# Mutations in a minibinder against a rhodanese domain-containing protein

The target is a rhodanese domain-containing protein from a Phycisphaerae bacterium. Its site, formed by helices and loops, is addressed here by a 64-residue minibinder.

Target sequence: MVNIFTRFILLGSLMALFSGCGAGISDKSLSYISPSDAEVVWQEDNSSLLGPDLKTVLVDPRPTWAYRKMHIPQSINIPFGQLKTQVWRLDDVGTILVCGTTYNDSVAIAMSKTLLSMGFKDVKTVRGGLKGWEKAGKPMETLE

Starting binder sequence: MEVLEPPIAKYKGKYYFLNPEGNVLPYTDSILADDDDLPLNLSDEEIEAIKRAFAEYQRRLAAQ

The two are predicted to dock like this:
């Protein structure tokens, strides 16, 4: 609770200063990352730069039933409709990688935009989602 | 019509996402699916029915 409010207030103020009105985040504000670059950023030691740990997480915004069928190993499922109640799972995260099902994924776009509007600074959307990930030859798993 | 996990609904065997801007968009959980830019093949009445289903679901949750 406190970390979310404190983080949101501080980041929101900075976002407002740089964004002017600071109200909406457009689709064109999104940062994209290839599956290969995402894996590099995600697999590197998150503490390598500054003594304190900087955590990178891979977020799957798809519904729970879709995540259970197939997902990237060690990704965390925060279904978009549950973001408000689960955003605490992103406390102390430096980089958030968002991975949907396919290219131009409406759920991944919505998640990334919402995270930016909440004041998270480093949000990257994985280009092609799970489809791009699998096409790059990277592993997937099931919880079923 | 079935609201599975908001804001995702299943209608006539297909999934739909109601985005924060109020638009009904197609959704897929399959990496074998074609381009997500495929046209939304629903009438205006069907789109409004989907929006009403989400609104009703949210009213029930707020009443709990």

All structures and binding outcomes here are computed predictions, with no measurement behind them.

At the start, binder F17 lies against target F80, S106, V107 and A110, while binder L4, Y15, Y27 and D29 gather around target W65. Binder I31 rests on target L130, K131 and E134. Salt bridges join binder E21 to target K113 and binder D29 to target K69.

Each candidate is made from the best design so far, called the working design. Residues belong to the binder unless marked as the target's.

## P7H and Q58R

With P7H and Q58R, the binder is predicted to bind the target more avidly. In its loop, H7 meets target F80 as the proline did, while helical position 58 makes no lasting contact. Elsewhere, the P26 backbone gains a hydrogen bond to target S106, T28 settles against target T101, and E5 lets go of target T64. Neither mutation can be credited alone, and both are carried forward.

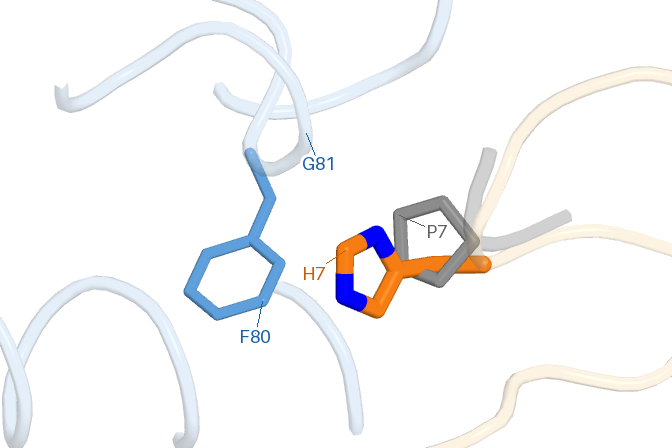
P7H beside target F80 and G81, with the old side chain gray, the new one orange and target residues blue. The close-ups each come from a single predicted structure, whose polar contacts are dashed; a bond that most other predictions lack is treated as absent in the text.

## P20F and P26W

Swapped into the working design, P20F and P26W severely impair predicted binding. Loop residue 20 keeps target F80 but trades target A110 for T114. In the fourth strand, W26 only grazes target S106, without the backbone hydrogen bond P26 made. Added bulk or the loss of proline's rigidity may be responsible, and the pair is dropped.

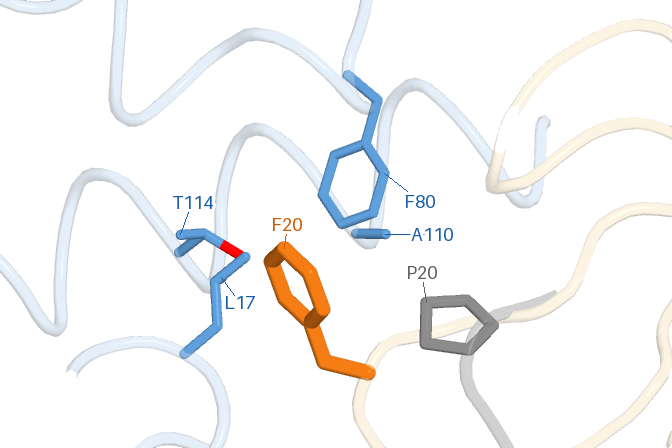
P20F with target L17, F80, A110 and T114.

## I8F and P20L

The I8F, P20L candidate is expected to associate about as readily as the working design. Strand residue F8 reaches target V107 as well as P63, L20 adds target K113, and P6 meets target G81. However, L25 and P26 lose target S106, and T28 no longer nestles against target T101. Gains and losses may cancel, and neither mutation is kept.

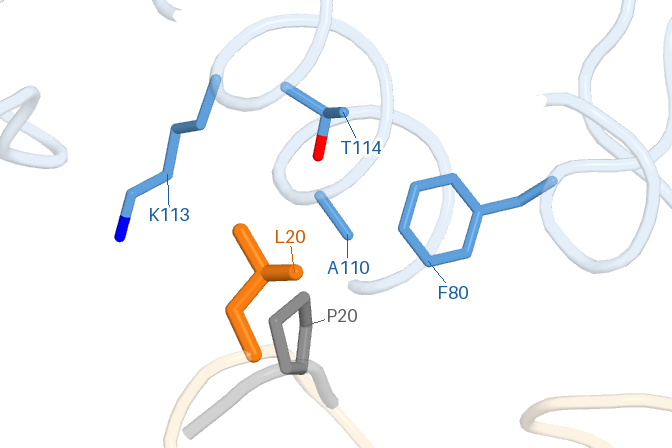
P20L with target F80, A110, K113 and T114.

## P39I

P39I seems to enhance computed affinity. Neither proline nor isoleucine at this loop position stays in contact with the target, so the contacts do not explain the gain. The mutation joins the working design.

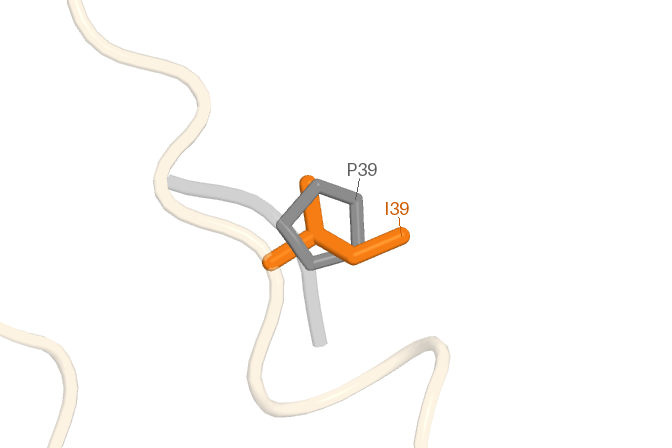
P39I, with no target residue near enough to draw.

## F17K and T28V

With F17K and T28V, the binder is expected to bind far less avidly, and it cannot be placed reliably on the target. Lysine brings a charge to the largely nonpolar patch that F17 covers from the third strand. Valine removes the hydroxyl of T28, which adjoins target T101. Burying a charge is plausibly the greater cost, but the effects are not separated. Both are discarded.

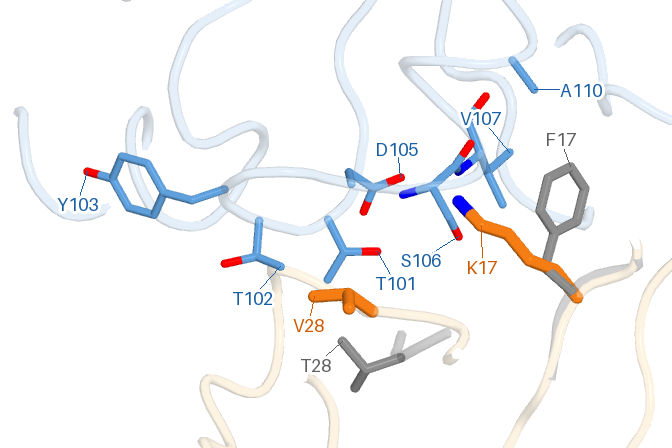
F17K and T28V laid onto the earlier pose, near target T101, S106, V107 and A110.

## S30D and D36E

Introducing S30D and D36E does not appreciably alter predicted binding. Residue 30 only brushes target T101 as either serine or aspartate, and residue 36 has no persistent partner. These loop positions appear peripheral, and the working design stands.

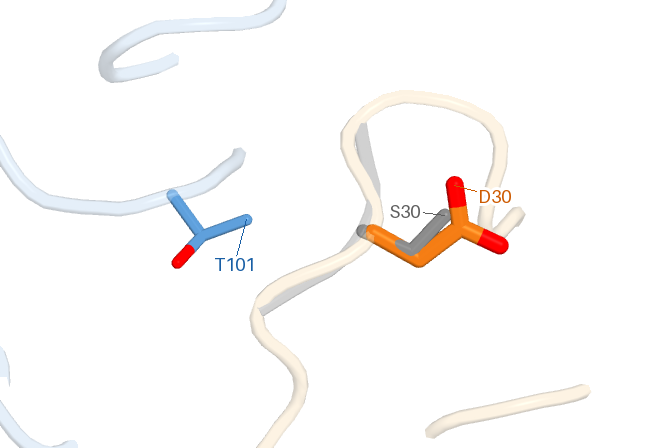
S30D beside target T101.

## I31D and L38W

The I31D, L38W candidate is predicted to associate far less readily, with no dependable bound arrangement. In the working design, I31 lies against target M70, L130, K131 and E134, whereas L38 merely skims target T102. Aspartate probably suits that surface poorly, removing nonpolar contact and bringing a like charge near target E134, though the bulky W38 may contribute. Neither is retained.

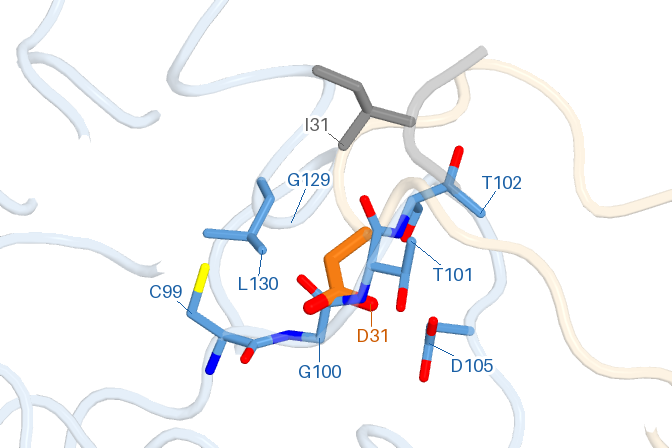
I31D laid onto the earlier pose, near target T101, T102, D105 and L130.

## F17M and Y27Q

F17M and Y27Q seem to diminish computed affinity greatly, leaving the binder's placement uncertain. The pair removes both the F17 ring from the patch around target V107 and the Y27 ring from target P63 and V107. Flexible replacements may fail to cover this continuous nonpolar surface. The working design is unchanged.

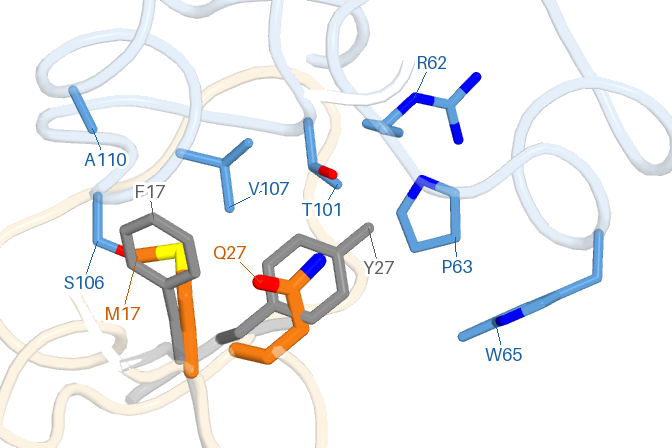
Y27Q and F17M laid onto the earlier pose, near target P63, W65, S106, V107 and A110.

## E21D and L25E

With E21D and L25E, the binder is predicted to bind much as before. The shorter D21 loses the salt bridge to target K113. E25 stays against target S106 and adds a hydrogen bond to it, while the P26 backbone loses its own. The salt bridge is thus either dispensable or compensated here. Neither mutation is adopted.

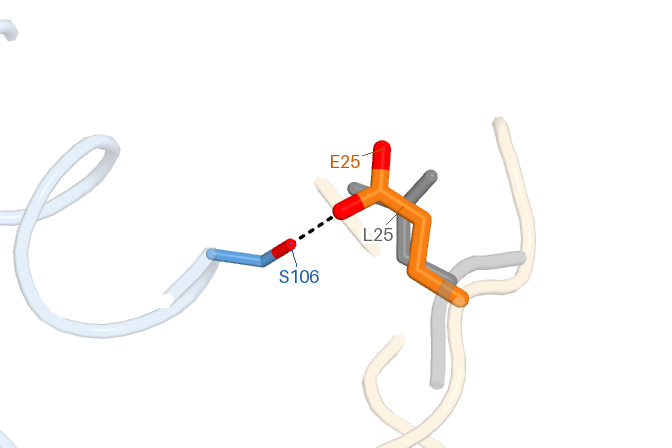
L25E beside target S106.

## L4M

Placed in the working design, L4M leaves modelled binding essentially unaltered. From the first strand, methionine lies more fully against target W65 than leucine does. The extra contact brings no evident benefit, and L4 stays.

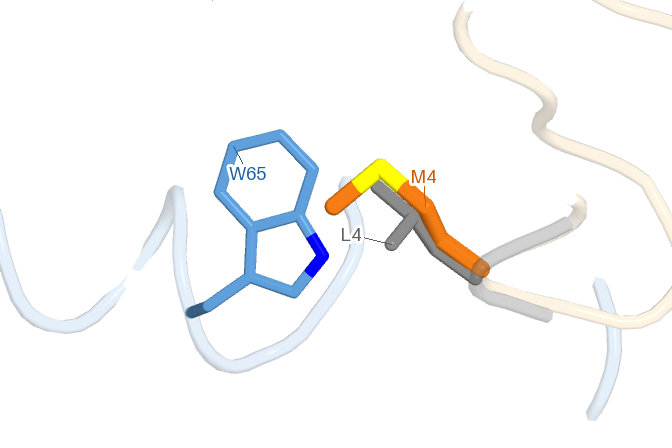
L4M beside target W65.

## F17V and S30N

The F17V, S30N candidate is expected to associate far less readily. V17 loses target F80 and A110 and scarcely reaches target S106 and V107. Packing also lapses between Y27 and target P63, and between T28 and target T101. Since position 30 remains marginal and tolerated aspartate earlier, the undersized valine is the likelier cause. The pair is rejected.

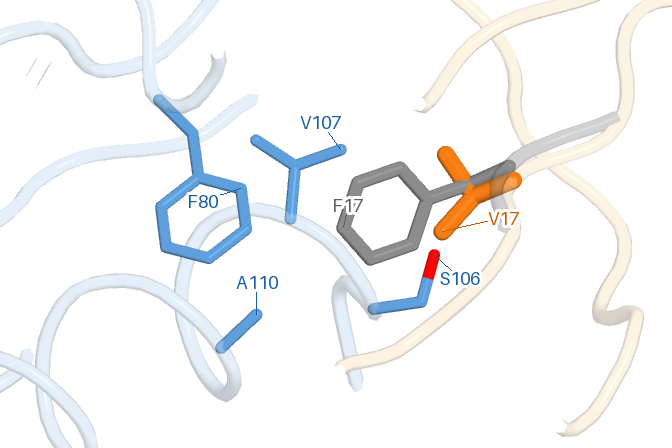
F17V with target F80, S106, V107 and A110.

## H7N and R58Q

H7N and R58Q seem to leave predicted affinity intact. N7 keeps the contact with target F80, P6 picks up target G81, and residue 58 still has no stable partner. That glutamine can return at 58 hints that the earlier gain came from replacing P7, without proving it. H7 and R58 remain.

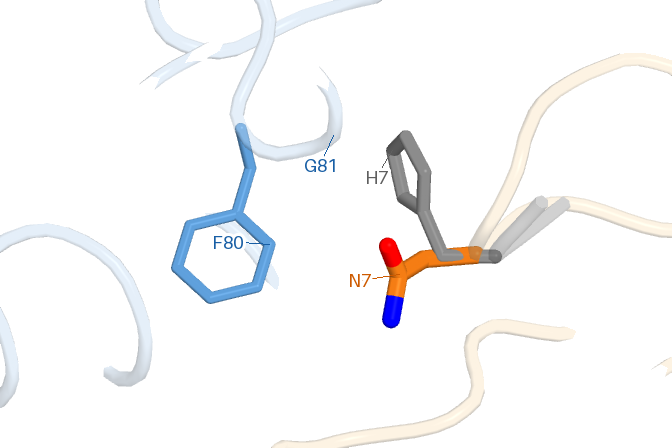
H7N with target F80 and G81.

## E5D and Y27M

With E5D and Y27M, the modelled binder may well bind more avidly. E5 had rested on target P63 and hydrogen-bonded to target W65, whereas D5 only grazes target P63. M27 keeps target P63 but gives up target V107, and P20 loses target A110. These thinner contacts do not account for the gain. Both mutations enter the working design, their separate contributions unknown.

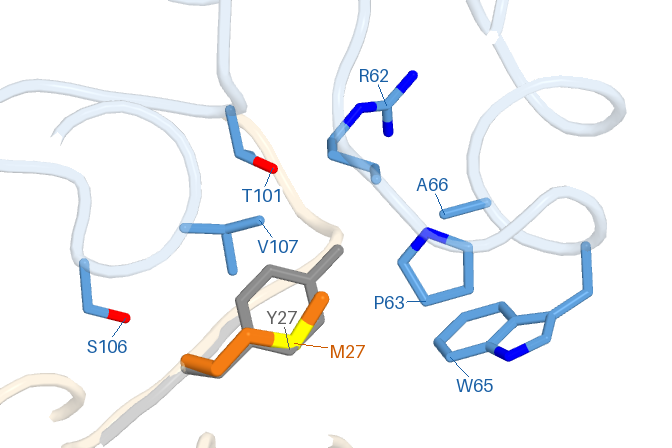
Y27M with target R62, P63, W65 and V107 among its neighbours.

## D5N and E21D

Swapped into the working design, D5N and E21D sharply impair predicted binding, and no trustworthy pose emerges. D5N removes a charge near target P63, and E21D shortens the partner of target K113. E21D was tolerated alongside L25E, which casts suspicion on D5N, although the background now differs. Both are dropped.

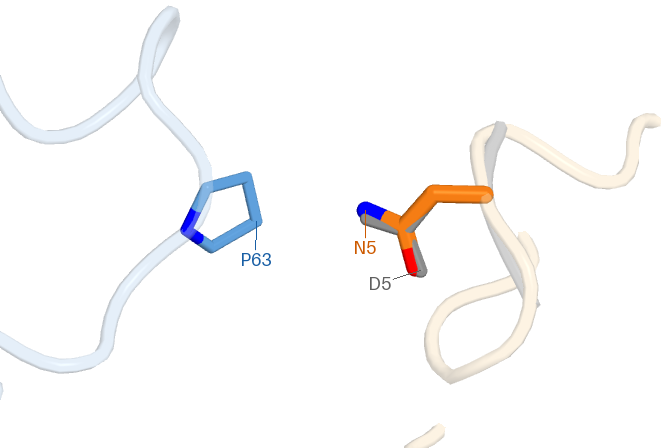
D5N laid onto the earlier pose, beside target P63.

## L25Y and A33S

The L25Y, A33S candidate is predicted to associate much less readily. Y25 still lies on target S106, and S33 preserves the backbone hydrogen bond to target K131, but the P26 bond to target S106 disappears. Earlier candidates lost that bond without penalty, so the contacts leave this large decline unexplained. Neither mutation is kept.

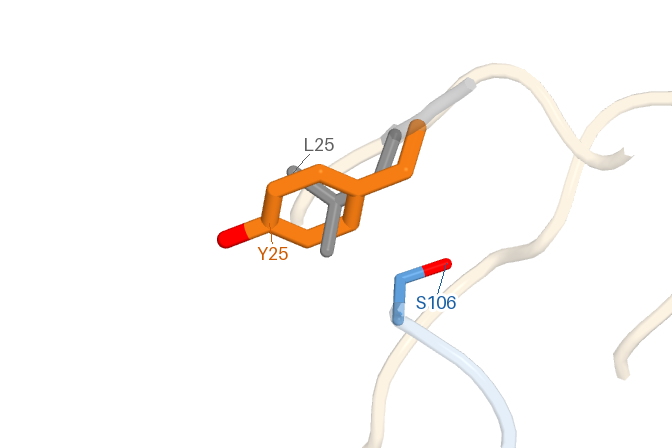
L25Y beside target S106.

## D5N and L25M

D5N and L25M appear to diminish modelled affinity severely. The binder shifts to another pose, in which N5 hydrogen-bonds to the backbone of target K84 and leans on target W88, while residue 25 leaves target S106. Both candidates carrying N5 fare badly, suggesting that an acidic residue here helps favor the original pose. The pair is set aside.

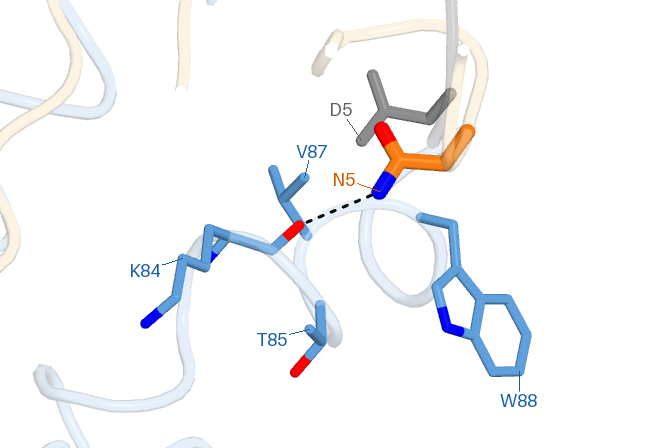
D5N with target K84, T85, V87 and W88, the old binder laid onto the new pose.

## Y15E and A33E

With Y15E and A33E, the binder is expected to bind far less avidly, and its position becomes ill-defined. Y15E replaces an aromatic partner of target W65 with a carboxylate, plausibly a poor match for the indole ring. A33 binds target K131 through its backbone, which a larger side chain might disturb. Neither is carried forward.

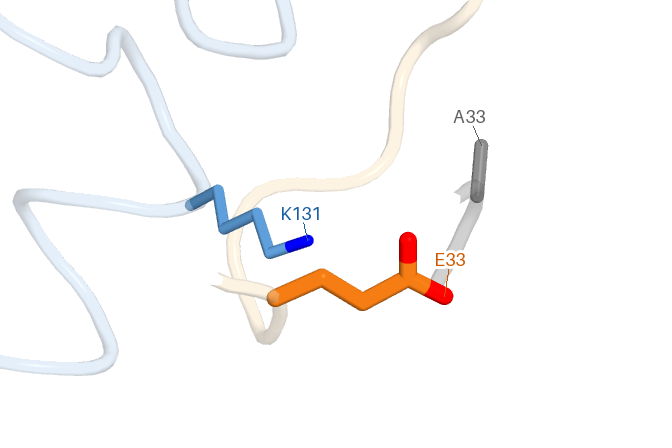
A33E laid onto the earlier pose, beside target K131.

## P20W

Introduced alone, P20W impairs predicted binding. Tryptophan keeps the contact with target F80 and adds a hydrogen bond to target T114, but M27 parts from target P63. The large ring may nudge the binder out of register at a cost exceeding the new bond's worth. P20 stays.

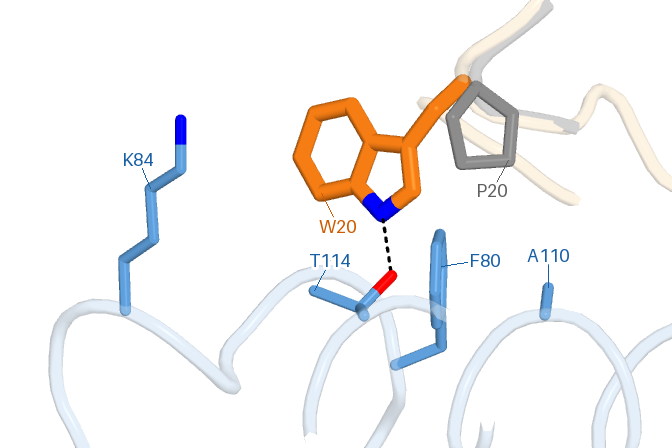
P20W with target F80, K84, A110 and T114.

## F17I and A33V

The F17I, A33V candidate is predicted to associate far less readily and has no well-defined placement. Branched isoleucine probably cannot reproduce the flat ring's reach across target F80, S106, V107 and A110. Valine might also strain the loop that bonds to target K131. Both are discarded.

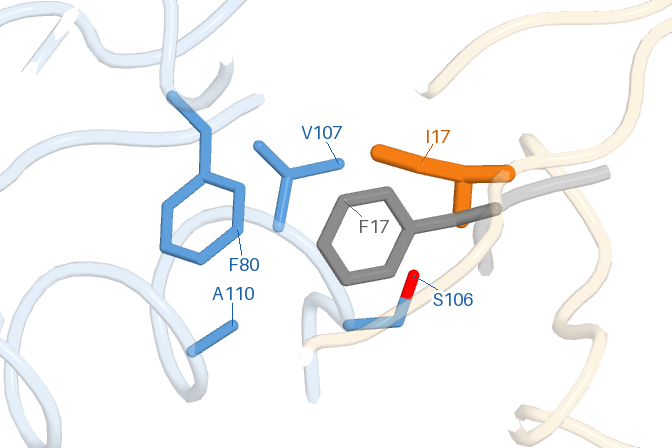
F17I laid onto the earlier pose, with target F80, S106, V107 and A110.

## The final design: E5D, P7H, Y27M, P39I and Q58R

The best design carries these five mutations. It is predicted to bind far better than the starting binder, and its interface is modelled with confidence.

Final sequence: MEVLDPHIAKYKGKYYFLNPEGNVLPMTDSILADDDDLILNLSDEEIEAIKRAFAEYRRRLAAQ

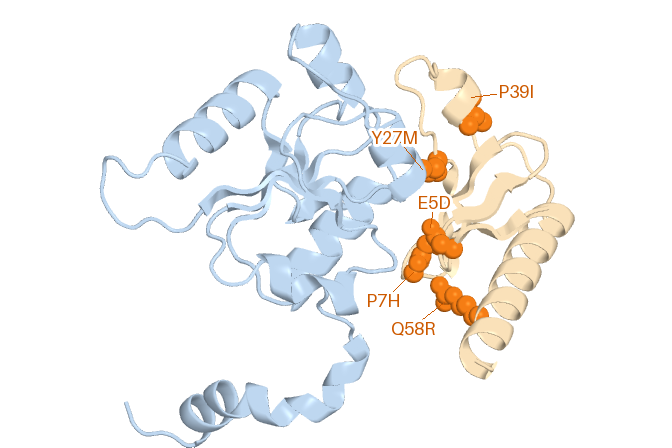
The final complex, with the target pale blue, the binder pale orange and side chains that differ from the start as orange spheres.

## What the target asks of a binder

The predictions favor phenylalanine at binder position 17, spanning target F80, S106, V107 and A110. Lysine, methionine, valine and isoleucine there all accompany large losses, though always with a second mutation. Paired changes likewise support an aromatic Y15 against target W65 and a nonpolar I31 against target L130, K131 and E134. Methionine serves at 27 beside target P63, and histidine or asparagine at 7 beside target F80.

Around this core, the favored design keeps backbone hydrogen bonds from P26, T28 and A33 to target S106, T101 and K131, respectively. It also keeps salt bridges from D29 to target K69, which is untested, and from E21 to target K113, which may be expendable. Isoleucine is preferred to proline at 39, for reasons the contacts do not reveal.

The predictions argue for an acidic residue at 5 and, tentatively, alanine at 33. They disfavor large aromatic residues at 20 and charges at 15, 17 or 31.